The starting design was an antibody Fv modelled against the type II secretion system protein GspE N-terminal domain-containing protein from Methylobacterium, possibly just one domain of it.

Target sequence: MATDRTINVLLRQGLLSQGDVDAVSDAIIATPSSRLVPVGAAHTLNLTRFLRTHAFVGKTLRDPDASLTLKKAALNKVILMAQLEVR

Starting design: VH: QVQLQQSGPRLVRPSQTLSLTCAISGDSVNSKDVAWSWIRQSPSRGLEWLGRTYYYNKWRNDYAVSVKSRITVNPDTSRNQFTLQLNSVTPEDTALYYCARIRGWYPGGDSYFDYWGQGTLVTVSS VL: QSALTQPASVSGSPGQSITISCTGTSSDVGDLDGVSWYQQHPDKAPKVLLYELSKRPSGVSSRFSGSKSGNTASLTISGLQAEDQADYHCSSYTNSNVIVFGGGTKLTVL

Predicted complex (target, then binder):
């Protein structure tokens, strides 16, 4: 039940699209201080908890010298494991 | 050792703009993993966070909803300081204003205000 | 009206333990894992005691400890001393990453 709300599971169920995943990754990079990020129509990512789980992504996102490409690459390694909440 | 030194007028008339400056020594306004905030304190409202500025790929701001339409916080890297502008003030803006550094501002970091300015009591009256 | 509610005052005698509460009154303050506590003596700026609920910065006495239960975070001061007489403020982030403070608690040491 709890694992049913990862981005990966929701993609397989057709409840999220790849476009939704790309959009949340872009939103995270654009607004890294936001603690809740919408994902698709019905879900929310708790960014604080996600980045506490994946500290290397948080380090990369706050690095002023990191390129957009590097930030997206770091997120892509872990974004499918993100646990979402129902909005 | 980091020190924050505040300056600015103590009396501002209603409808005018309140402007305060916080000069930084022992650190740079563009340091990583920190953000620069303004906080005010009054007997009726206690401590009230107003907003911050920080560098993340570009300079960014976050503001409290209560003042969002009237506030601007700006960094000045050449003078190593940051400023508060609060437009259209009323007597309800009378307060003791602090600048403060918050480390670990980014979500998932260890966030707390570790250095504070000395405070500036600003009175808004005719 | 604050999203964090504190008692206006608490008191204790030297050597006692006291607890100051900070209760989230809005879903907007989340689960209170990011609560910080500040001590403020008269005419002084606040000074951090705890962050991320229970972590102590270097130089802060172990007499200060933090915990939570449900929607209430607590600051506990053990071995109360006269110099602990001060105002105590909690803070947290909202879900929209705005910072809020509780109304503050005046601690009197009798």
């Amino acid at each position: 039940m709890a694992t049913d709300r990862t981005i990966n599971v929701l993609l397989r169920q057709g409840l999220l699209s790849q476009g939704d995943v790309d959009a949340v990754s872009d939103a995270i990079i654009a607004t890294p201080s936001s603690r809740l990020v919408p994902v698709g129509a019905a879900h929310t990512l708790n960014l604080t908890r996600f980045l506490r789980t994946h500290a290397f992504v948080g380090k990369t996102l706050r690095d002023p010298d990191a390129s957009l490409t590097l930030k997206k690459a770091a997120l892509n390694k872990v974004i499918l494991m993100a646990q979402l909440e129902v909005r | 050792q980091v020190q924050l030194q505040q300056s600015g007028p103590r009396l501002v008339r209603p409808s005018q703009t309140l402007s305060l400056t916080c000069a930084i020594s022992g650190d740079s306004v563009n340091s990583k993993d920190v953000a620069w905030s303004w906080i005010r304190q009054s007997p009726s409202r206690g401590l009230e966070w107003l907003g911050r500025t920080y560098y993340y790929n570009k300079w960014r701001n976050d503001y409290a909803v209560s003042v969002k339409s009237r506030i601007t916080v700006n960094p000045d890297t050449s003078r190593n300081q940051f400023t508060l502008q609060l437009n259209s003030v009323t007597p309800e803006d009378t307060a003791l204003y602090y600048c403060a550094r918050i480390r670990g501002w980014y979500p998932g970091g260890d966030s707390y205000f570790d250095y504070w300015g000395q405070g500036t009591l600003v009175t808004v009256s005719s | 009206q604050s999203a964090l509610t504190q008692p206006a005052s608490v008191s204790g005698s030297p050597g006692q333990s006291i607890t100051i509460s900070c209760t989230g009154t809005s879903s907007d303050v989340g689960d209170l894992d990011g609560v910080s506590w500040y001590q403020q003596h008269p005419d002084k700026a606040p000074k951090v005691l705890l962050y991320e609920l229970s972590k102590r910065p270097s130089g802060v006495s172990s007499r200060f400890s933090g915990s939570k239960s449900g929607n209430t975070a607590s600051l506990t001061i053990s071995g109360l001393q006269a110099e602990d007489q001060a105002d105590y403020h909690c803070s947290s982030y909202t879900n929209s990453n705005v910072i809020v403070f509780g109304g503050g608690t005046k601690l009197t040491v009798l």

Antibody residues carry a VH or VL label and are numbered sequentially along each chain; unlabelled residues belong to the target. In CDR-H3, VH Y106 lay against P32, L51, L61 and R62, while VH P107 met P32, S33, L47 and T48. CDR-H2 contacted A30, P32 and S33, and CDR-L3 covered S33, R35 and L36. Salt bridges joined VH D33 to R62, VL D31 to R49 and VL E52 to R52.

All structures, and every verdict on whether a replacement helped, harmed or maintained binding, were computed rather than measured.

## Step 1: VH R60G + VL Y93R

VH R60G + VL Y93R was predicted to be deleterious. VH R60 had hydrogen-bonded to the A30 backbone, and VL Y93 had rested against R35. The variant could not be placed reliably. Losing that bond or putting a positive charge beside R35 might each have hurt, and the starting design remained the parent sequence.

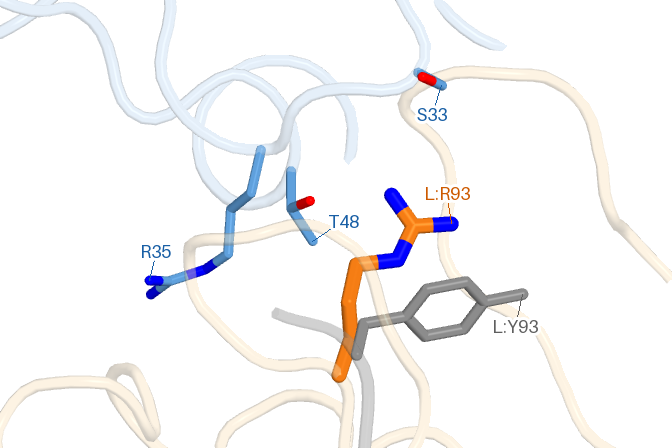
VL Y93R near target S33, R35 and T48, with the old side chain gray, the new one orange and target residues blue. The close-ups each come from a single predicted structure, whose polar contacts are dashed; a bond that most other predictions lack is treated as absent in the text.

## Step 2: VH K32Y + VH Y106D

The prediction for VH K32Y + VH Y106D was neutral, so neither was kept. VH Y32 extended the lysine's contact with P64 to R62 and D63. VH D106 traded the tyrosine's broad packing for a salt bridge to R62, while VH D33 lost its own bridge there. Gains and losses may have cancelled.

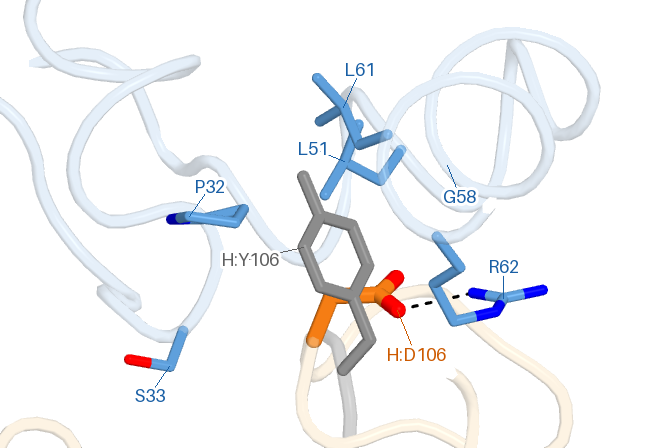
VH Y106D with target P32, L51, L61 and R62.

## Step 3: VH P107F

VH P107F was predicted to be beneficial and entered the parent sequence. The pose shifted: where proline had touched P32, S33, L47 and T48, phenylalanine lay against I28, I29, P32, L61 and R62. Its backbone hydrogen-bonded to R62 and to the backbone of P32, and the VH G108 backbone bonded to T48.

A large ring suits this mostly nonpolar patch, and removing proline frees a backbone NH. These gains apparently outweighed the lost salt bridges from VH D33 and VL E52.

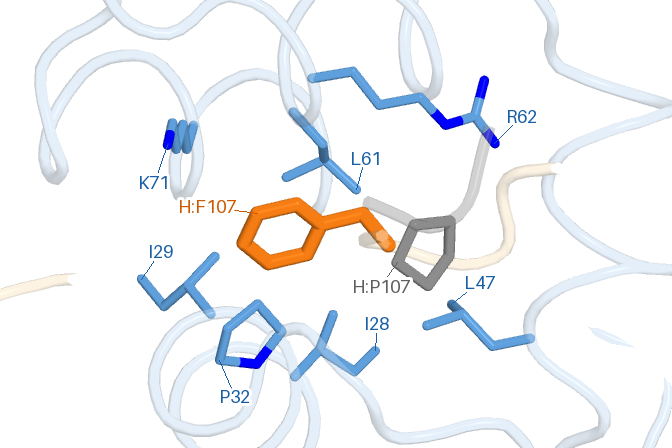
VH P107F among target I28, I29, P32, L61 and R62, with the old binder laid onto the new pose.

## Step 4: VL T94V

VL T94V was predicted to be strongly deleterious and was dropped. The threonine had only grazed R35, yet the variant had no dependable pose. Valine is similar in shape but lacks the hydroxyl; the target contacts do not explain so large an effect.

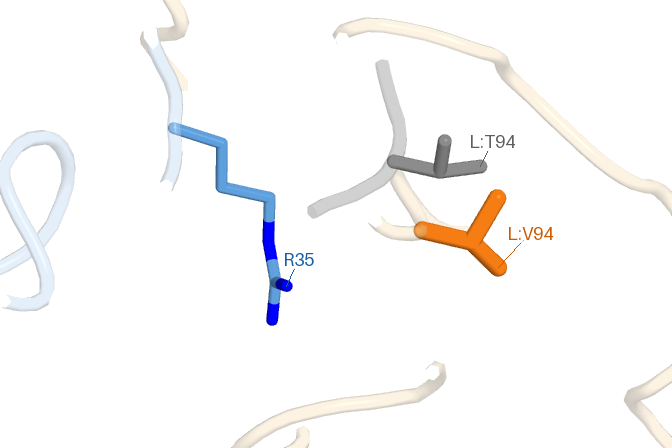
VL T94V beside target R35.

## Step 5: VH Y106L + VL Y93H

Together, VH Y106L + VL Y93H were predicted to be beneficial, and both were carried forward. VH L106 gave up the tyrosine's side-chain contacts with R62 but still touched P32 and bonded to R62 through its backbone. VL H93 preserved the packing against R35 and added a hydrogen bond, which an uncharged histidine can accept from arginine. That bond plausibly helped, though neither replacement was tested alone.

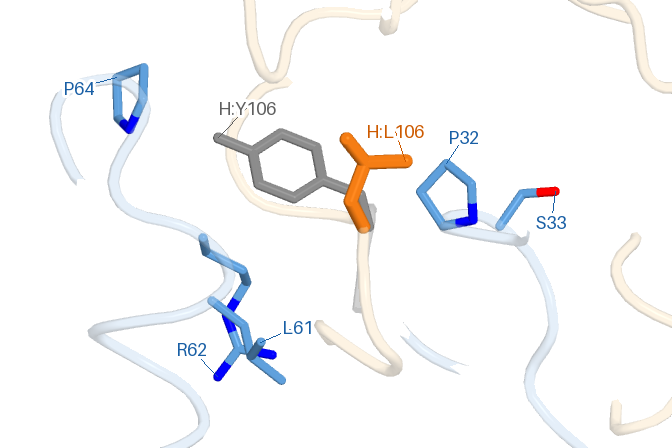
VH Y106L with target P32, S33, L61 and R62.

## Step 6: VL H93D

A strongly deleterious prediction followed VL H93D, so histidine stayed. Aspartate might seem a natural partner for R35, but no convincing complex emerged. The histidine's packing and hydrogen-bond geometry probably mattered more than an opposite charge.

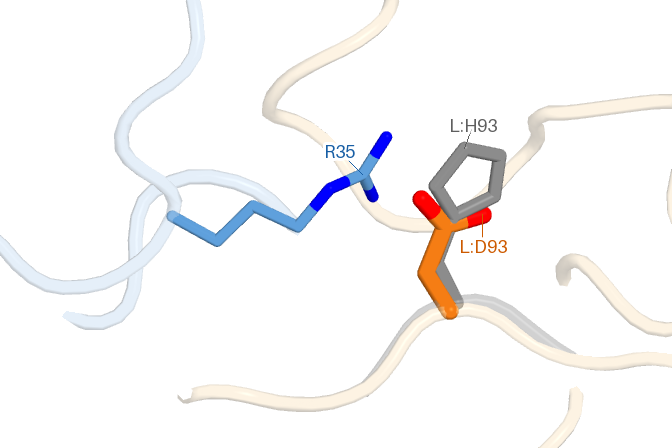
VL H93D beside target R35, with the variant laid onto the earlier pose.

## Step 7: VH G109P

VH G109P was predicted to be strongly deleterious and was discarded. The glycine backbone had hydrogen-bonded to R35; with proline, the binding pose became uncertain. Proline restricts backbone angles and may have prevented the loop from taking the shape that this contact required.

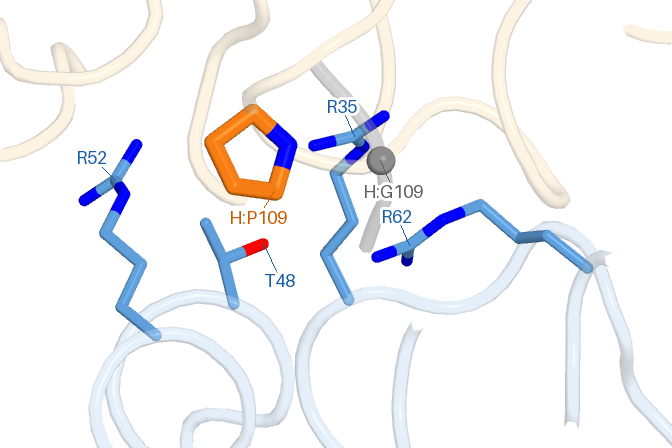
VH G109P overlaid on the earlier pose, with target R35, T48, R52 and R62.

## Step 8: VH G109P + VH D110E

For VH G109P + VH D110E, the prediction was again strongly deleterious, leaving the parent sequence unchanged. VH D110 had formed salt bridges with R35 and R52. Glutamate retained the charge on a longer arm, but no trustworthy pose was found. Since proline alone had done similar damage, the glutamate's effect remained unknown.

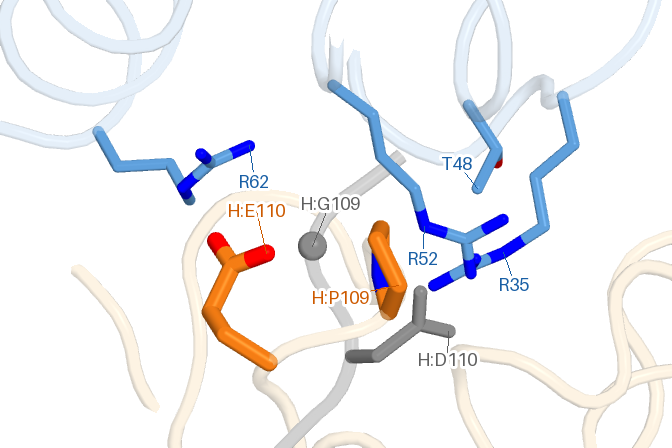
VH G109P + VH D110E overlaid on the earlier pose, with target R35, T48, R52 and R62.

## Step 9: VH F107I + VH G109L

VH F107I + VH G109L was predicted to be strongly deleterious and was set aside. Isoleucine still met P32 and L61 but lost the ring's contacts with I28, I29 and R62. VH L109 leaned on R62 instead of bonding to R35, and VH W105 and VL H93 also lost their hydrogen bonds to R35. Both poorer filling of the nonpolar patch and disruption around R35 may have contributed.

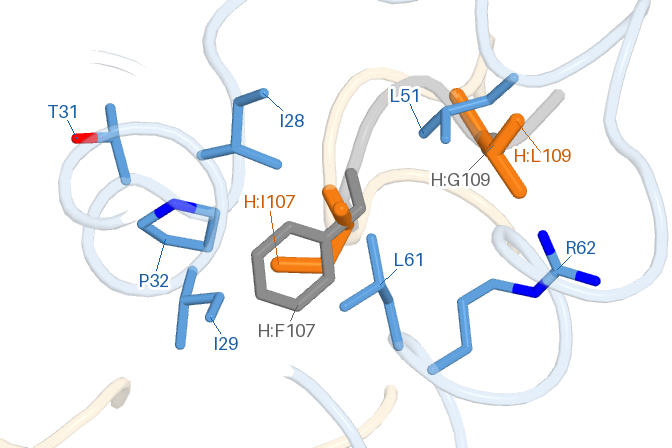
VH F107I + VH G109L with target I28, I29, P32, L61 and R62.

## Step 10: VH R52L + VH G104S

The pair VH R52L + VH G104S was predicted to be beneficial and joined the parent sequence. The old residues had only brushed S33 and R62, respectively, and neither new one touched the target consistently.

Elsewhere, VH Y54 gained packing against S33, VH D62 hydrogen-bonded to S33, and the VL T94 backbone bonded to R35. Backbone bonds from VH W105 and VH L106 disappeared, as did the contact between VH F107 and I29. The benefit was presumably indirect, perhaps through a resettling of the loops.

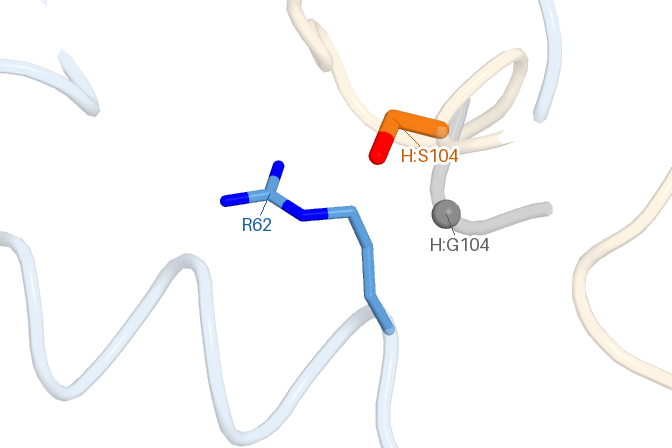
VH G104S near target R62.

## Step 11: VH K32W

VH K32W was predicted to be deleterious, and lysine was retained. Tryptophan kept the contact with P64, added packing against R62 and bonded to its backbone. However, VH L106 lost touch with S33, and VL N95 lost a hydrogen bond to N46. The bulky ring may have improved the local fit at the expense of the wider interface.

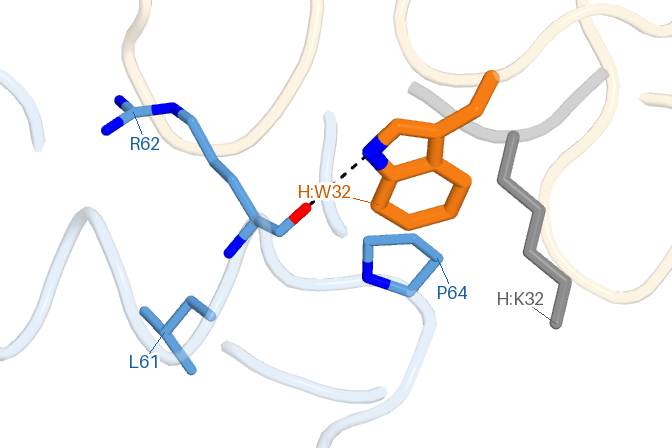
VH K32W with target L61, R62 and P64.

## Step 12: VL H93D + VL N97T

Combining VL H93D + VL N97T was predicted to be strongly deleterious, and neither advanced. Both original residues had lain against R35, with VL H93 hydrogen-bonding to it and VL N97 to the S33 backbone. The variant's placement was unresolved. Aspartate had already been damaging alone, so little could be inferred about threonine.

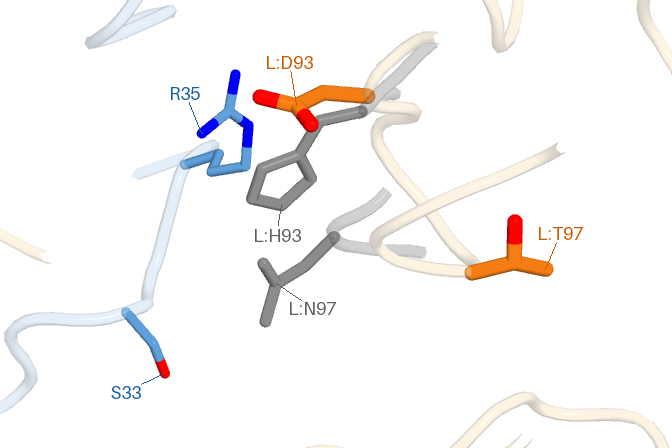
VL H93D + VL N97T superimposed on the earlier pose, beside target S33 and R35.

## Step 13: VH K32V + VH F107R

VH K32V + VH F107R drew a deleterious prediction and was not adopted. In a shifted pose, VH V32 touched R62 as well as P64. VH R107 lost the phenylalanine's contacts with I28, P32 and L61 and brought a positive charge close to R62. Lost packing and repulsion probably outweighed gains such as the restored salt bridge between VH D33 and R62.

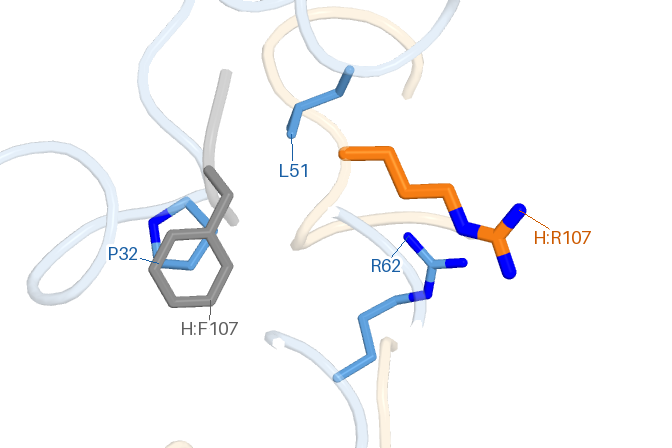
VH F107R with target P32, L51 and R62, the old binder laid onto the new pose.

## Step 14: VH L106F + VL G34S

VH L106F + VL G34S was predicted to be deleterious, so the parent sequence stood. Leucine had touched both P32 and S33, whereas phenylalanine reached only P32. VL S34, like the glycine before it, only skimmed R52. The lost S33 contact may have mattered, but these small differences did not clearly explain the result.

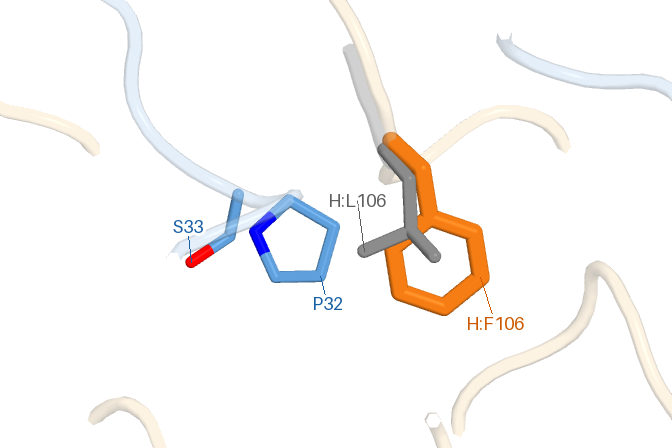
VH L106F beside target P32 and S33.

## Step 15: VL D33W + VL N97W

With VL D33W + VL N97W, the predicted effect was strongly deleterious, and both were rejected. VL D33 had rested against R52, while VL N97 had contacted R35 and bonded to the S33 backbone. No reliable arrangement emerged, possibly because the tryptophans crowded sites that had held small polar side chains.

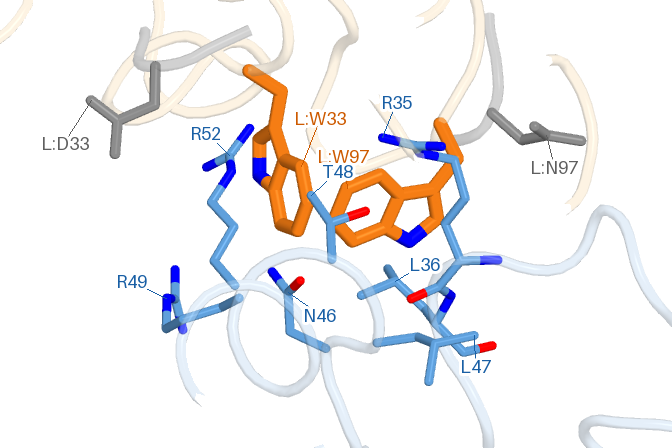
VL D33W + VL N97W superimposed on the earlier pose, with target R35, L36, N46 and R52.

## The resulting design

The best design came from step 10 and carried VH R52L + VH G104S + VH Y106L + VH P107F + VL Y93H. Together these were predicted to be strongly beneficial relative to the start, and the interface was modelled with confidence.

Final design: VH: QVQLQQSGPRLVRPSQTLSLTCAISGDSVNSKDVAWSWIRQSPSRGLEWLGLTYYYNKWRNDYAVSVKSRITVNPDTSRNQFTLQLNSVTPEDTALYYCARIRSWLFGGDSYFDYWGQGTLVTVSS VL: QSALTQPASVSGSPGQSITISCTGTSSDVGDLDGVSWYQQHPDKAPKVLLYELSKRPSGVSSRFSGSKSGNTASLTISGLQAEDQADYHCSSHTNSNVIVFGGGTKLTVL

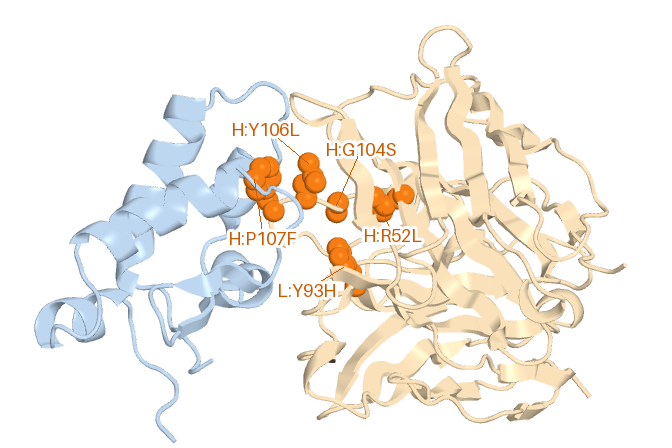
The whole final complex, with the target pale blue, the binder pale orange and side chains that differ from the start as orange spheres.

Against this target, the predictions favored phenylalanine at VH 107, covering I28, P32, L61 and R62, with leucine at VH 106 against P32 and S33. Around R35, they favored histidine at VL 93, asparagine at VL 97, and backbone hydrogen bonds from VL T94 and the flexible VH G109. Polar side chains completed the interface: VH Y54 and VH D62 at S33, VH R60 at A30, VL N95 at N46, and the acidic VH D110 and VL D31 at R52.

The predictions argued against aspartate at VL 93, valine at VL 94, proline at VH 109 and tryptophan at VH 32. Paired replacements also cast doubt on arginine at VL 93, isoleucine or arginine at VH 107, and tryptophans at VL 33 and VL 97. Overall, they favored filling the nonpolar patch while preserving the hydrogen bonds around S33 and R35, and simply adding bulk or an opposite charge was not enough.